# Replacement variants of a minibinder against a Streptomyces TIGR02391 family protein

The target was a TIGR02391 family protein from Streptomyces.

Target sequence: MPSQSENFRQLSLDGRDLAKDPQGVTRFEARQRLSGPLHPALEDTVRTNFDLGDYETACFAAMKAVEVAVRDASGLDNSLVGVKLMRVAFAPHQNGKAGGPLADAGAEGGEQEAASALFAGAIGAYKNPASHRTVDFDDPIEAAEIIHFADLLLRQVERAKDRQAATTT

Starting binder sequence: MEIDSVVVYLRKWEGVYYFSLIIRRKGKEYVVAVKVDDSIKILGSNADEEIEEYALEIVREILQ

Backbone model:
């Protein structure tokens, strides 16, 4: 998570105006769920599109930010994309065979496989154009949940980067 | 300008300020997203220029 303290938030709403907008209450609640700080990669394009009500674009951009972070941290080639990139970046280390650049060699094999599956599954489910079948983009609450999931994944990438830095020292 | 309400979300990250201003005017909701580092920049908006300038004045007053 970001090391910066959370800032002041001020809310002022006219209840009668909210009642005239059928989704106003739901949008307000969704914005409340995202009102805390997110990973910096999500505070520009992703947050902006979410606030503007473009939930599909926001969710896609959030998972794209994860993909970019994984590629950048792993140093893997630009020809690796999506699920394949995740599988290569987090490939488990095995007896004498090096795994992916972001895999935690100090963790048990099952734990390493879980990380690979987590990133592959997240990208496969939420960045893929077919994600319309798995996500209700008319639901701002679900969009906020997906953005928070991207935030969690980005924190895991930061931890992997920290492991790499410690190894090269 | 007649404004019904303004809700301001402010986040700060390593010297950068991010504002989301939810402005209601005559029963309609407008959103202006603003980033402030060494400059003030509108990241996105569904508002017209008049409401955008109003939003920027709020941002400047808060950061004063």
């Amino acid at each position: 998570m970001p090391s910066q303290s959370e800032n002041f938030r001020q809310l002022s709403l006219d209840g009668r105006d909210l009642a005239k907008d059928p989704q106003g209450v739901t949008r307000f609640e969704a914005r409340q769920r995202l009102s805390g700080p997110l990973h910096p990669a999500l505070e520009d394009t992703v947050r902006t599109n979410f606030d503007l009500g473009d939930y599909e674009t926001a969710c896609f951009a959030a998972m794209k930010a994860v993909e970019v972070a994984v590629r950048d941290a792993s140093g893997l080639d630009n020809s690796l994309v999506g699920v394949k990139l995740m599988r290569v970046a987090f490939a488990p280390h095995q007896n004498g065979k090096a795994g992916g650049p972001l895999a935690d060699a100090g963790a048990e094999g099952g734990e390493q496989e879980a990380a690979s599956a987590l990133f592959a599954g997240a990208i496969g489910a939420y960045k893929n154009p077919a994600s319309h079948r798995t996500v209700d983009f008319d639901d701002p609450i679900e969009a906020a949940e997906i953005i928070h999931f991207a935030d969690l994944l980005l924190r895991q990438v930061e931890r992997a980067k920290d492991r790499q830095a410690a190894t090269t020292t | 300008m007649e404004i019904d309400s303004v809700v301001v979300y402010l986040r700060k990250w390593e010297g950068v300020y991010y504002f989301s201003l939810i402005i209601r005017r005559k029963g309609k909701e407008y959103v202006v997203a603003v980033k402030v580092d060494d400059s003030i920049k509108i990241l996105g908006s569904n508002a017209d220029e008049e409401i955008e300038e109003y939003a920027l004045e709020i941002v400047r007053e808060i950061l004063q």

All structures and effects on binding were computed from a model's assessment of the interface, and none was measured.

## 1. Asn46 to Val

Replacing binder Asn46 with Val gave worse predicted binding than the starting design. Asn46 lay in a loop against target Leu52, whereas the Val variant could not be placed reliably on the target. A branched side chain may have suited the loop poorly, but no dependable contacts were available to check this. The starting design remained the current lead.

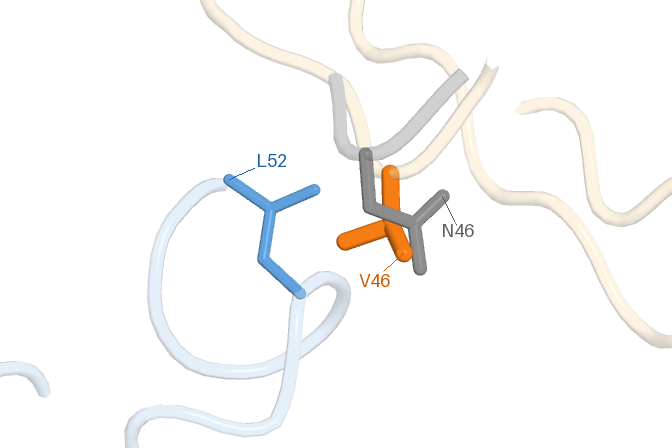
Binder Asn46 to Val near target Leu52, with the old side chain in gray, the new one in orange and the target in blue. In every panel, a dashed line is a polar contact in that particular model; the text follows the consensus of the predictions, so the two can differ.

## 2. Arg11 to Tyr

For binder Arg11 to Tyr, the prediction was weaker binding. From the first strand, Arg11 had formed a salt bridge with target Glu43 and rested against target Pro37 and Arg47. The variant yielded no trustworthy model of the complex and was set aside. A rigid ring may have been hard to accommodate at this site.

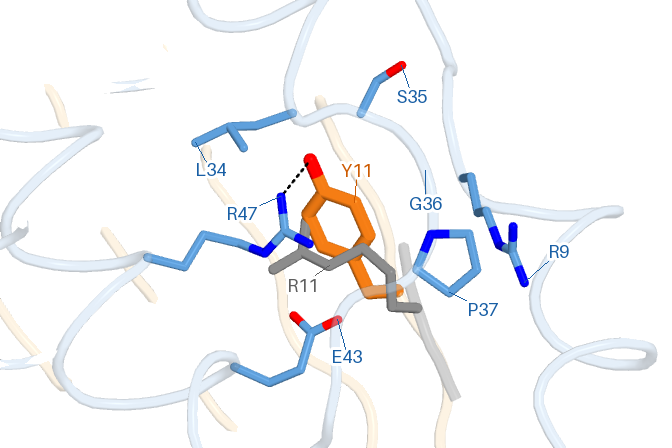
Binder Arg11 to Tyr, with target Pro37, Glu43 and Arg47 among the surrounding residues.

## 3. Trp13 to Val

Binder Trp13 to Val was predicted to strengthen binding greatly. Trp13, at the end of the first strand, had contacted only target Pro40, while Val reached Pro37, Pro40 and Glu43. Binder Tyr9 also gained contact with target Gln32, and binder Glu14 with target Pro40. The smaller side chain probably let the strand settle closer to the target. This variant became the current lead.

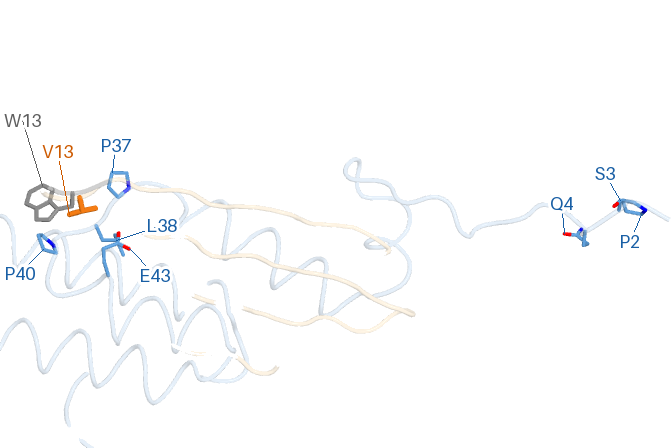
Binder Trp13 to Val beside target Pro37, Pro40 and Glu43.

## 4. Val6 to Ile

Following replacement of binder Val6 with Ile, the modelled complex was about as stable as that of the current lead. Val6, in the first strand, had no consistent contact with the target, and Ile only grazed target Leu11 and Ser12. The extra carbon apparently buried too little surface to matter, and Val6 was kept.

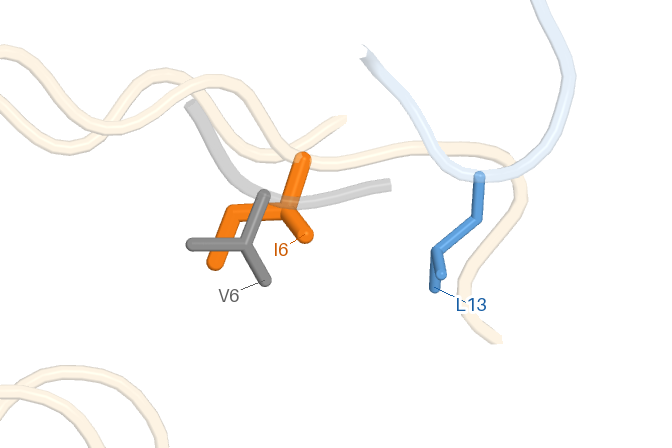
Binder Val6 to Ile near target Leu13.

## 5. Asp4 to Glu

When binder Asp4 was replaced with Glu, predicted binding went down. Both residues placed a negative charge from the first strand near target Asp17. The longer Glu may have aggravated that repulsion, although the unchanged contacts did not explain the difference. The current lead retained Asp4.

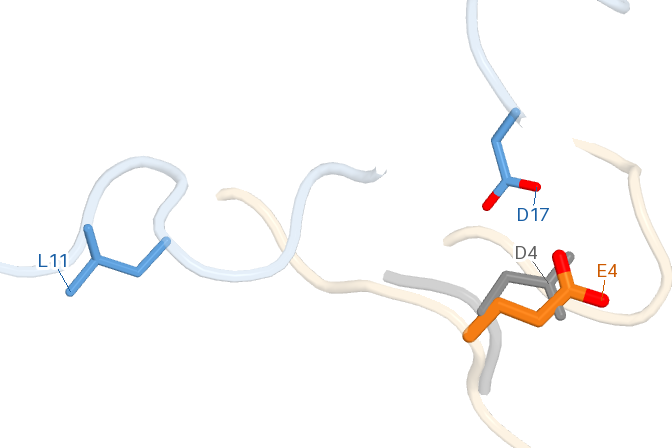
Binder Asp4 to Glu, shown with target Leu11 and Asp17.

## 6. Arg11 to Gln

Computed against the current lead, binder Arg11 to Gln was strongly negative for binding. Arg11 had lain along target Gly36, Pro37 and Arg47 and paired with Glu43. Gln touched Glu43 and hydrogen-bonded to the backbone of target Ser35. Elsewhere, binder Tyr18 gained contact with target Asp44, while binder Tyr9 lost its packing against target Gln32. The lost packing at Pro37 and Gln32 may have outweighed the new hydrogen bond. Arg11 was kept.

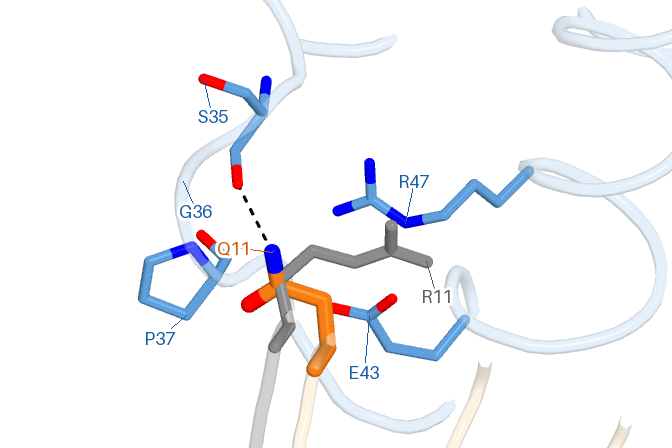
Binder Arg11 to Gln among target Ser35, Gly36, Pro37, Glu43 and Arg47.

## 7. Arg24 to Asn

Binder Arg24 to Asn was roughly equivalent to the current lead in predicted binding. Arg24, in the second strand, had formed a salt bridge with target Asp21 while lying near the like charge of target Arg27. Asn made no lasting contact. The attraction and repulsion may have cancelled, or both may have been weak. The replacement was not carried forward.

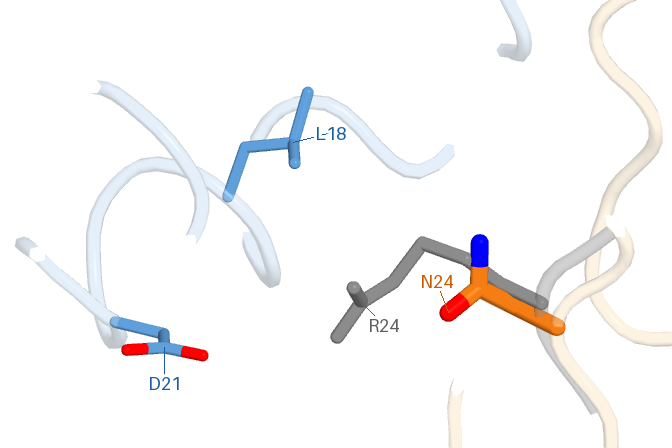
Binder Arg24 to Asn near target Leu18 and Asp21.

## 8. Lys12 to Leu

For binder Lys12 to Leu, the prediction was essentially unchanged binding. Neither residue at this first-strand position held a steady contact with the target. Side chains alternate between the faces of a strand, so this one probably pointed away from the surface engaged by binder Arg11 and Val13. Lys12 stayed.

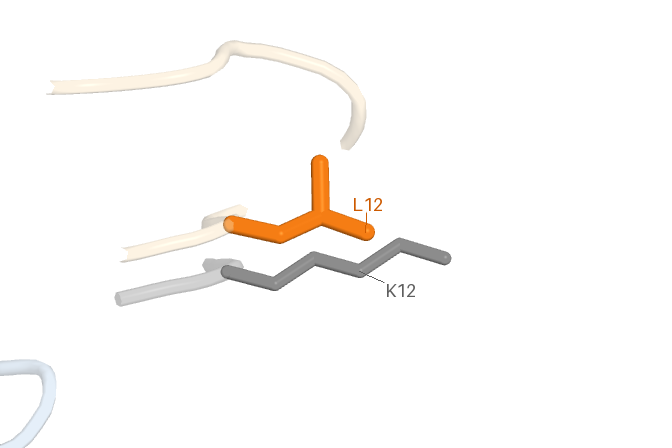
Binder Lys12 to Leu, with no target residue close enough to be drawn.

## 9. Arg24 to Met

Binder Arg24 to Met was predicted to leave binding about the same. Met gave up the salt bridge to target Asp21, removed the like charge near target Arg27 and found no regular partner of its own. Binder Lys35 gained packing against target Asp44, without evident benefit. As with Asn, the charge at position 24 seemed dispensable, and the current lead was unchanged.

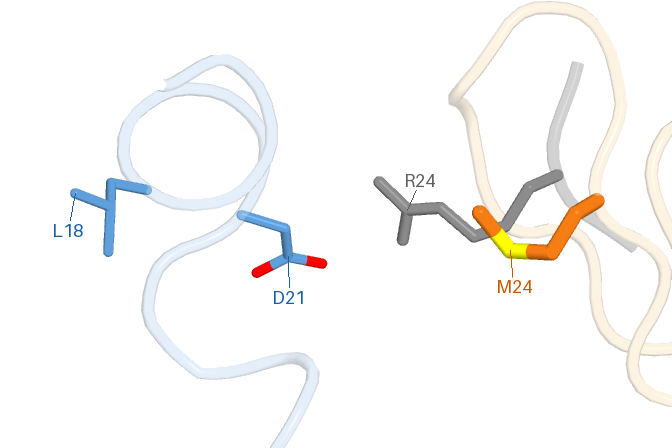
Binder Arg24 to Met, shown with target Leu18 and Asp21.

## 10. Tyr9 to Ile

Following replacement of binder Tyr9 with Ile, the modelled complex was less stable. Tyr9 had extended from the first strand across target Arg31, Gln32 and Ser35, with a hydrogen bond to Gln32. Ile still met Arg31 and Ser35 but lost Gln32 entirely, presumably because it is shorter and has no polar group. Tyr9 was retained.

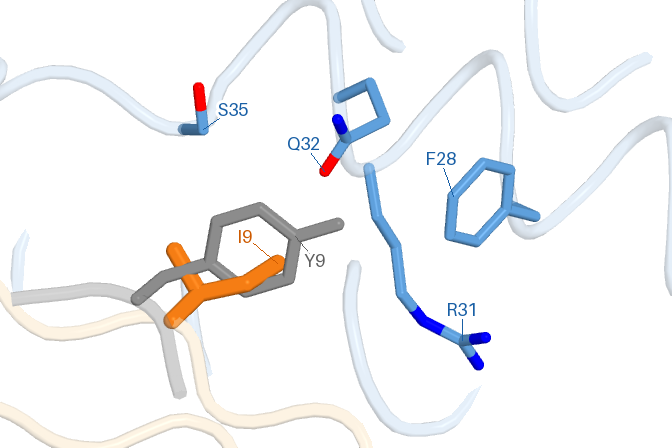
Binder Tyr9 to Ile facing target Phe28, Arg31, Gln32 and Ser35.

## 11. Tyr9 to Val

When binder Tyr9 was replaced with Val, predicted binding fell sharply. Val maintained none of the contacts with target Arg31, Gln32 and Ser35, and binder Arg11 also lost its contact with target Pro37. Together with the Ile variant, this suggested that the penalty grew as the side chain became too short to reach the target helix. The variant was dropped.

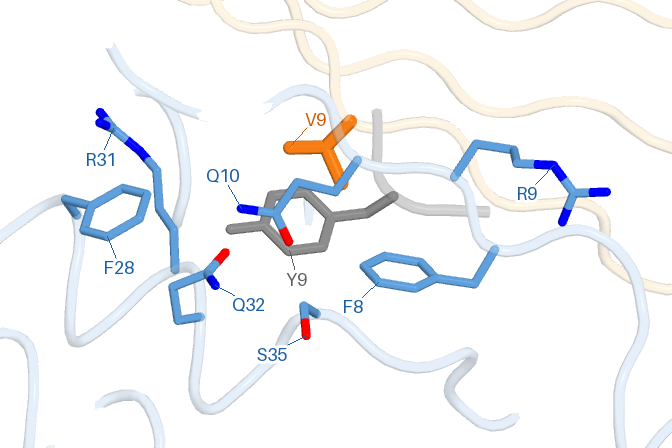
Binder Tyr9 to Val, with target residues including Arg31, Gln32 and Ser35.

## 12. Ile22 to Phe

Computed against the current lead, binder Ile22 to Phe was positive for binding. Ile22, in the second strand, had touched only target Arg31, whereas Phe spanned Arg31 and Asp51. Aromatic rings pack well against arginine, and the broader contact probably outweighed the loss of a salt bridge between binder Glu29 and target Arg27. Phe22 joined Val13 in the current lead.

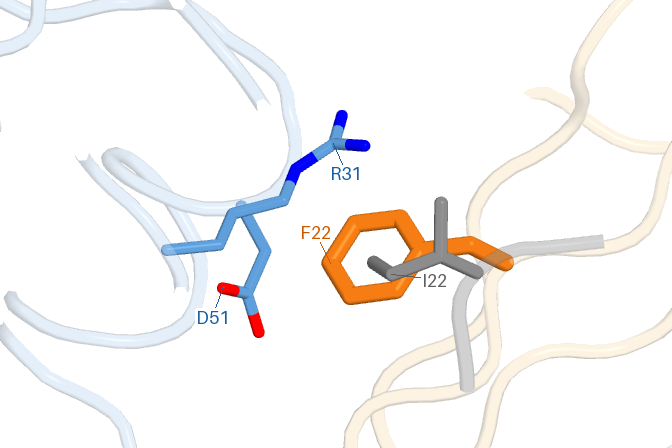
Binder Ile22 to Phe beside target Arg31 and Asp51.

## 13. Leu43 to His

Binder Leu43 to His gave much worse predicted binding than the current lead. Leu43, in the fourth strand, had rested on target Asp44 and Thr48, one helical turn apart. His still touched Asp44 and added a hydrogen bond to it, but both this position and binder Ala33 lost contact with Thr48. The polar bond was apparently a poor exchange for nonpolar packing along the helix, and Leu43 was kept.

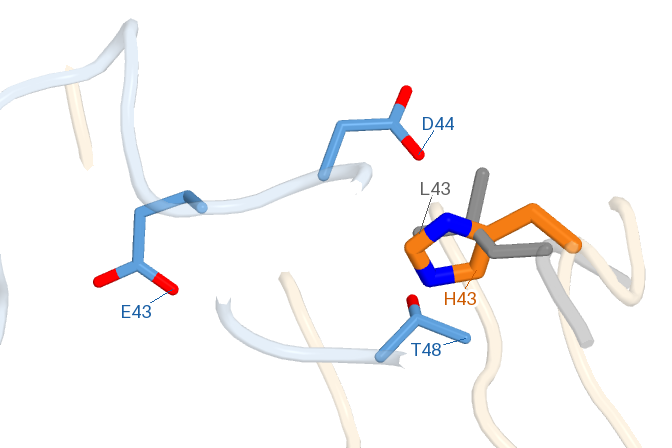
Binder Leu43 to His near target Glu43, Asp44 and Thr48.

## 14. Leu10 to Lys

For binder Leu10 to Lys, the prediction was stronger binding. Leu10, in the first strand, had packed against target Phe8 and shared a backbone hydrogen bond with it. Lys lay against target Glu6 instead. Binder Lys12 gained a backbone hydrogen bond with target Gln4, and binder Glu14 reached target Pro2. The positive charge may have helped draw the target's N-terminal segment along the strand, although no salt bridge to Glu6 appeared. Lys10 was added to the current lead.

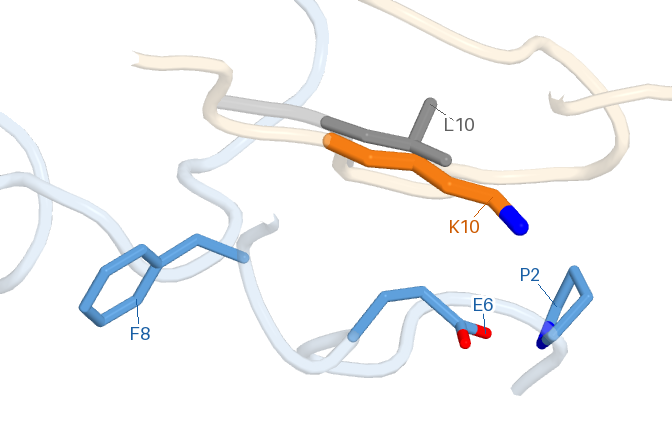
Binder Leu10 to Lys, shown with target Pro2, Glu6 and Phe8.

## 15. Phe22 to Arg

Binder Phe22 to Arg was predicted to weaken binding severely. The ring had lain against target Arg31 and Asp51, and with Arg in its place no reliable binding arrangement emerged. Although Arg could in principle pair with Asp51, repulsion from Arg31 and the loss of aromatic packing may have dominated. Phe22 was retained.

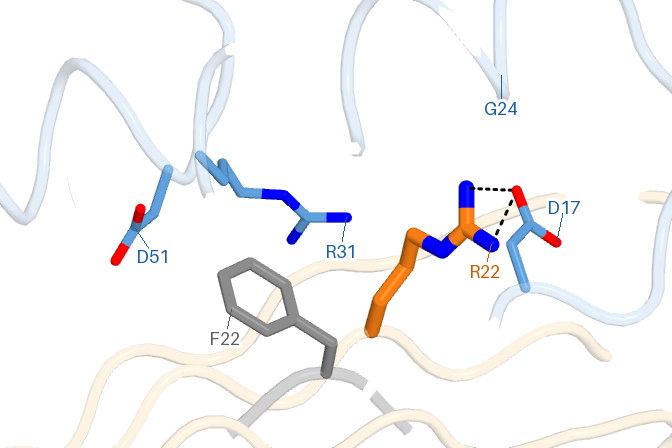
Binder Phe22 to Arg, with target Asp17, Gly24, Arg31 and Asp51.

## 16. Val6 to Met

Following replacement of binder Val6 with Met, the modelled complex was about equally stable. In the current lead, Val6 only brushed target Gln10 and Leu11. Met formed a backbone hydrogen bond with Leu11, while binder Glu14 lost contact with target Pro2. As with Ile, a larger nonpolar side chain seemed to offer little here, and it was not adopted.

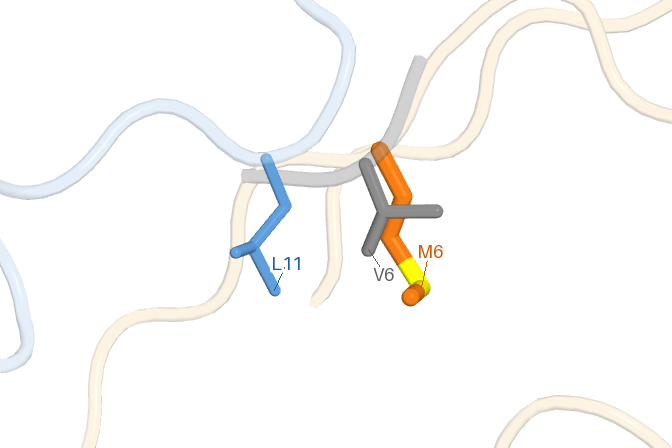
Binder Val6 to Met beside target Leu11.

## 17. Phe22 to Tyr

When binder Phe22 was replaced with Tyr, predicted binding stayed roughly level. Tyr preserved the packing against target Arg31 and Asp51 and added a hydrogen bond to Asp51. Binder Leu43 gained contact with target Thr48, but binder Lys12 and Glu14 lost their links to target Gln4 and Pro2, respectively. The shared ring probably supplied most of this position's contribution. The current lead kept Phe22.

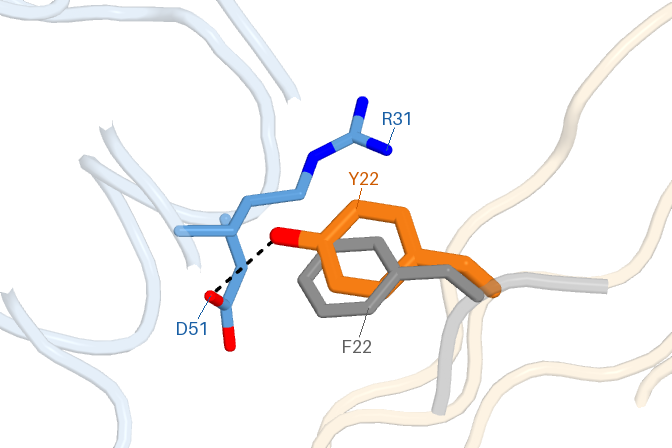
Binder Phe22 to Tyr next to target Arg31 and Asp51.

## 18. Arg24 to Leu

Computed against the current lead, binder Arg24 to Leu was about neutral for binding. By this stage Arg24 had no persistent target contact. Leu made only glancing contact with target Asp17, and binder Glu14 parted from target Pro2. The result agreed with those for Asn and Met in suggesting a peripheral position, and Arg24 stayed.

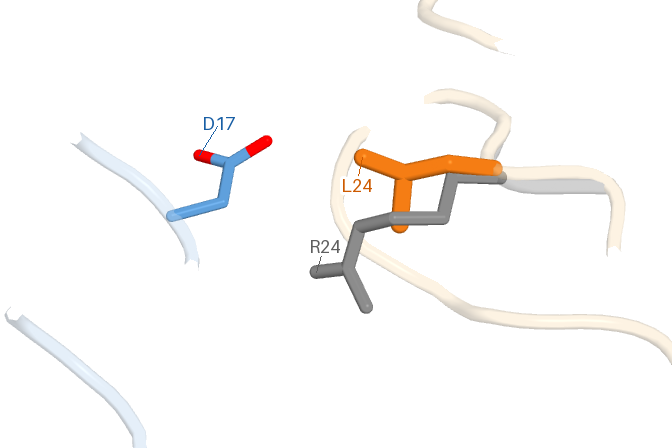
Binder Arg24 to Leu near target Asp17.

## 19. Arg11 to Val

Binder Arg11 to Val was comparable to the current lead in predicted binding. Of the contacts with target Ser35, Gly36, Pro37, Glu43 and Arg47, Val kept only Pro37, shedding both the Glu43 salt bridge and the like charge near Arg47. Binder Val13 lost contact with Pro37. At target Asp44, binder Tyr18 traded a hydrogen bond for packing, and binder Lys35 lost its packing. The salt bridge to Glu43 thus appeared dispensable in this background, perhaps because Val still covered Pro37 and relieved a repulsion. Arg11 was kept.

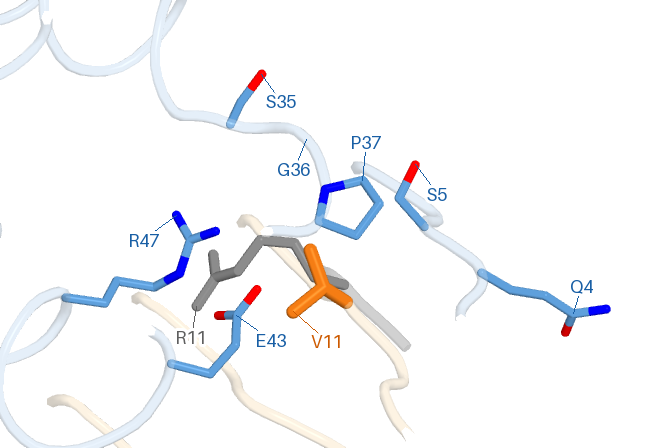
Binder Arg11 to Val, with target residues including Pro37, Glu43 and Arg47.

## Final design

The best design was variant 14, which combined Trp13 to Val, Ile22 to Phe and Leu10 to Lys. Its predicted binding was far better than that of the starting design.

Final binder sequence: MEIDSVVVYKRKVEGVYYFSLFIRRKGKEYVVAVKVDDSIKILGSNADEEIEEYALEIVREILQ

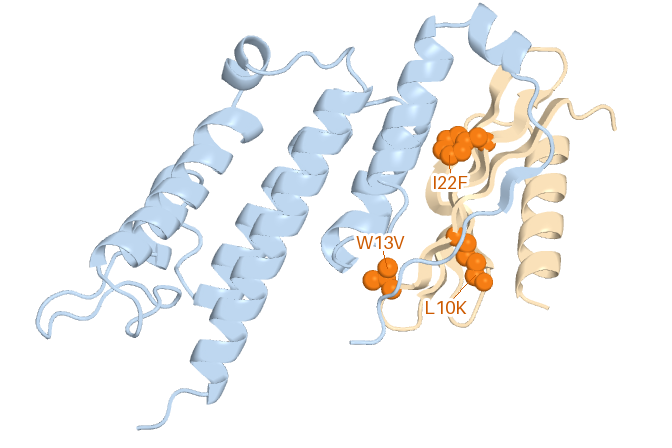
The final complex, with the target in pale blue, the binder in pale orange and side chains that differ from the start as orange spheres.

## What the predictions favored

The predictions favored a binder whose strands packed closely against the target's helices and the Ser35 to Pro37 loop. Binder position 9 did best with Tyr, which reached target Arg31, Gln32 and Ser35. Position 22 favored an aromatic ring, Phe or Tyr, across target Arg31 and Asp51. Compact Val was preferred to Trp at position 13, beside target Pro40, and nonpolar Leu to His at position 43, beside target Asp44. Lys was preferred to Leu at position 10, along the target's N-terminal segment. Position 11 accepted Arg or Val, both of which contacted target Pro37.

The final model also paired binder Glu29 with target Arg31, binder Tyr18 and Lys35 with target Asp44, and binder Ser20 with target Asp51, while binder Val31 and Ala33 covered target Leu52 and Thr48. These binder positions were not varied, so their preferences remained untested. The replacements at binder positions 6, 12 and 24 made little difference.

The predictions argued against shorter aliphatic residues at binder position 9, Tyr or Gln at 11, Trp at 13, Arg at 22, His at 43, Glu at 4 and Val at 46. More generally, they disfavored giving up established packing in exchange for a new hydrogen bond.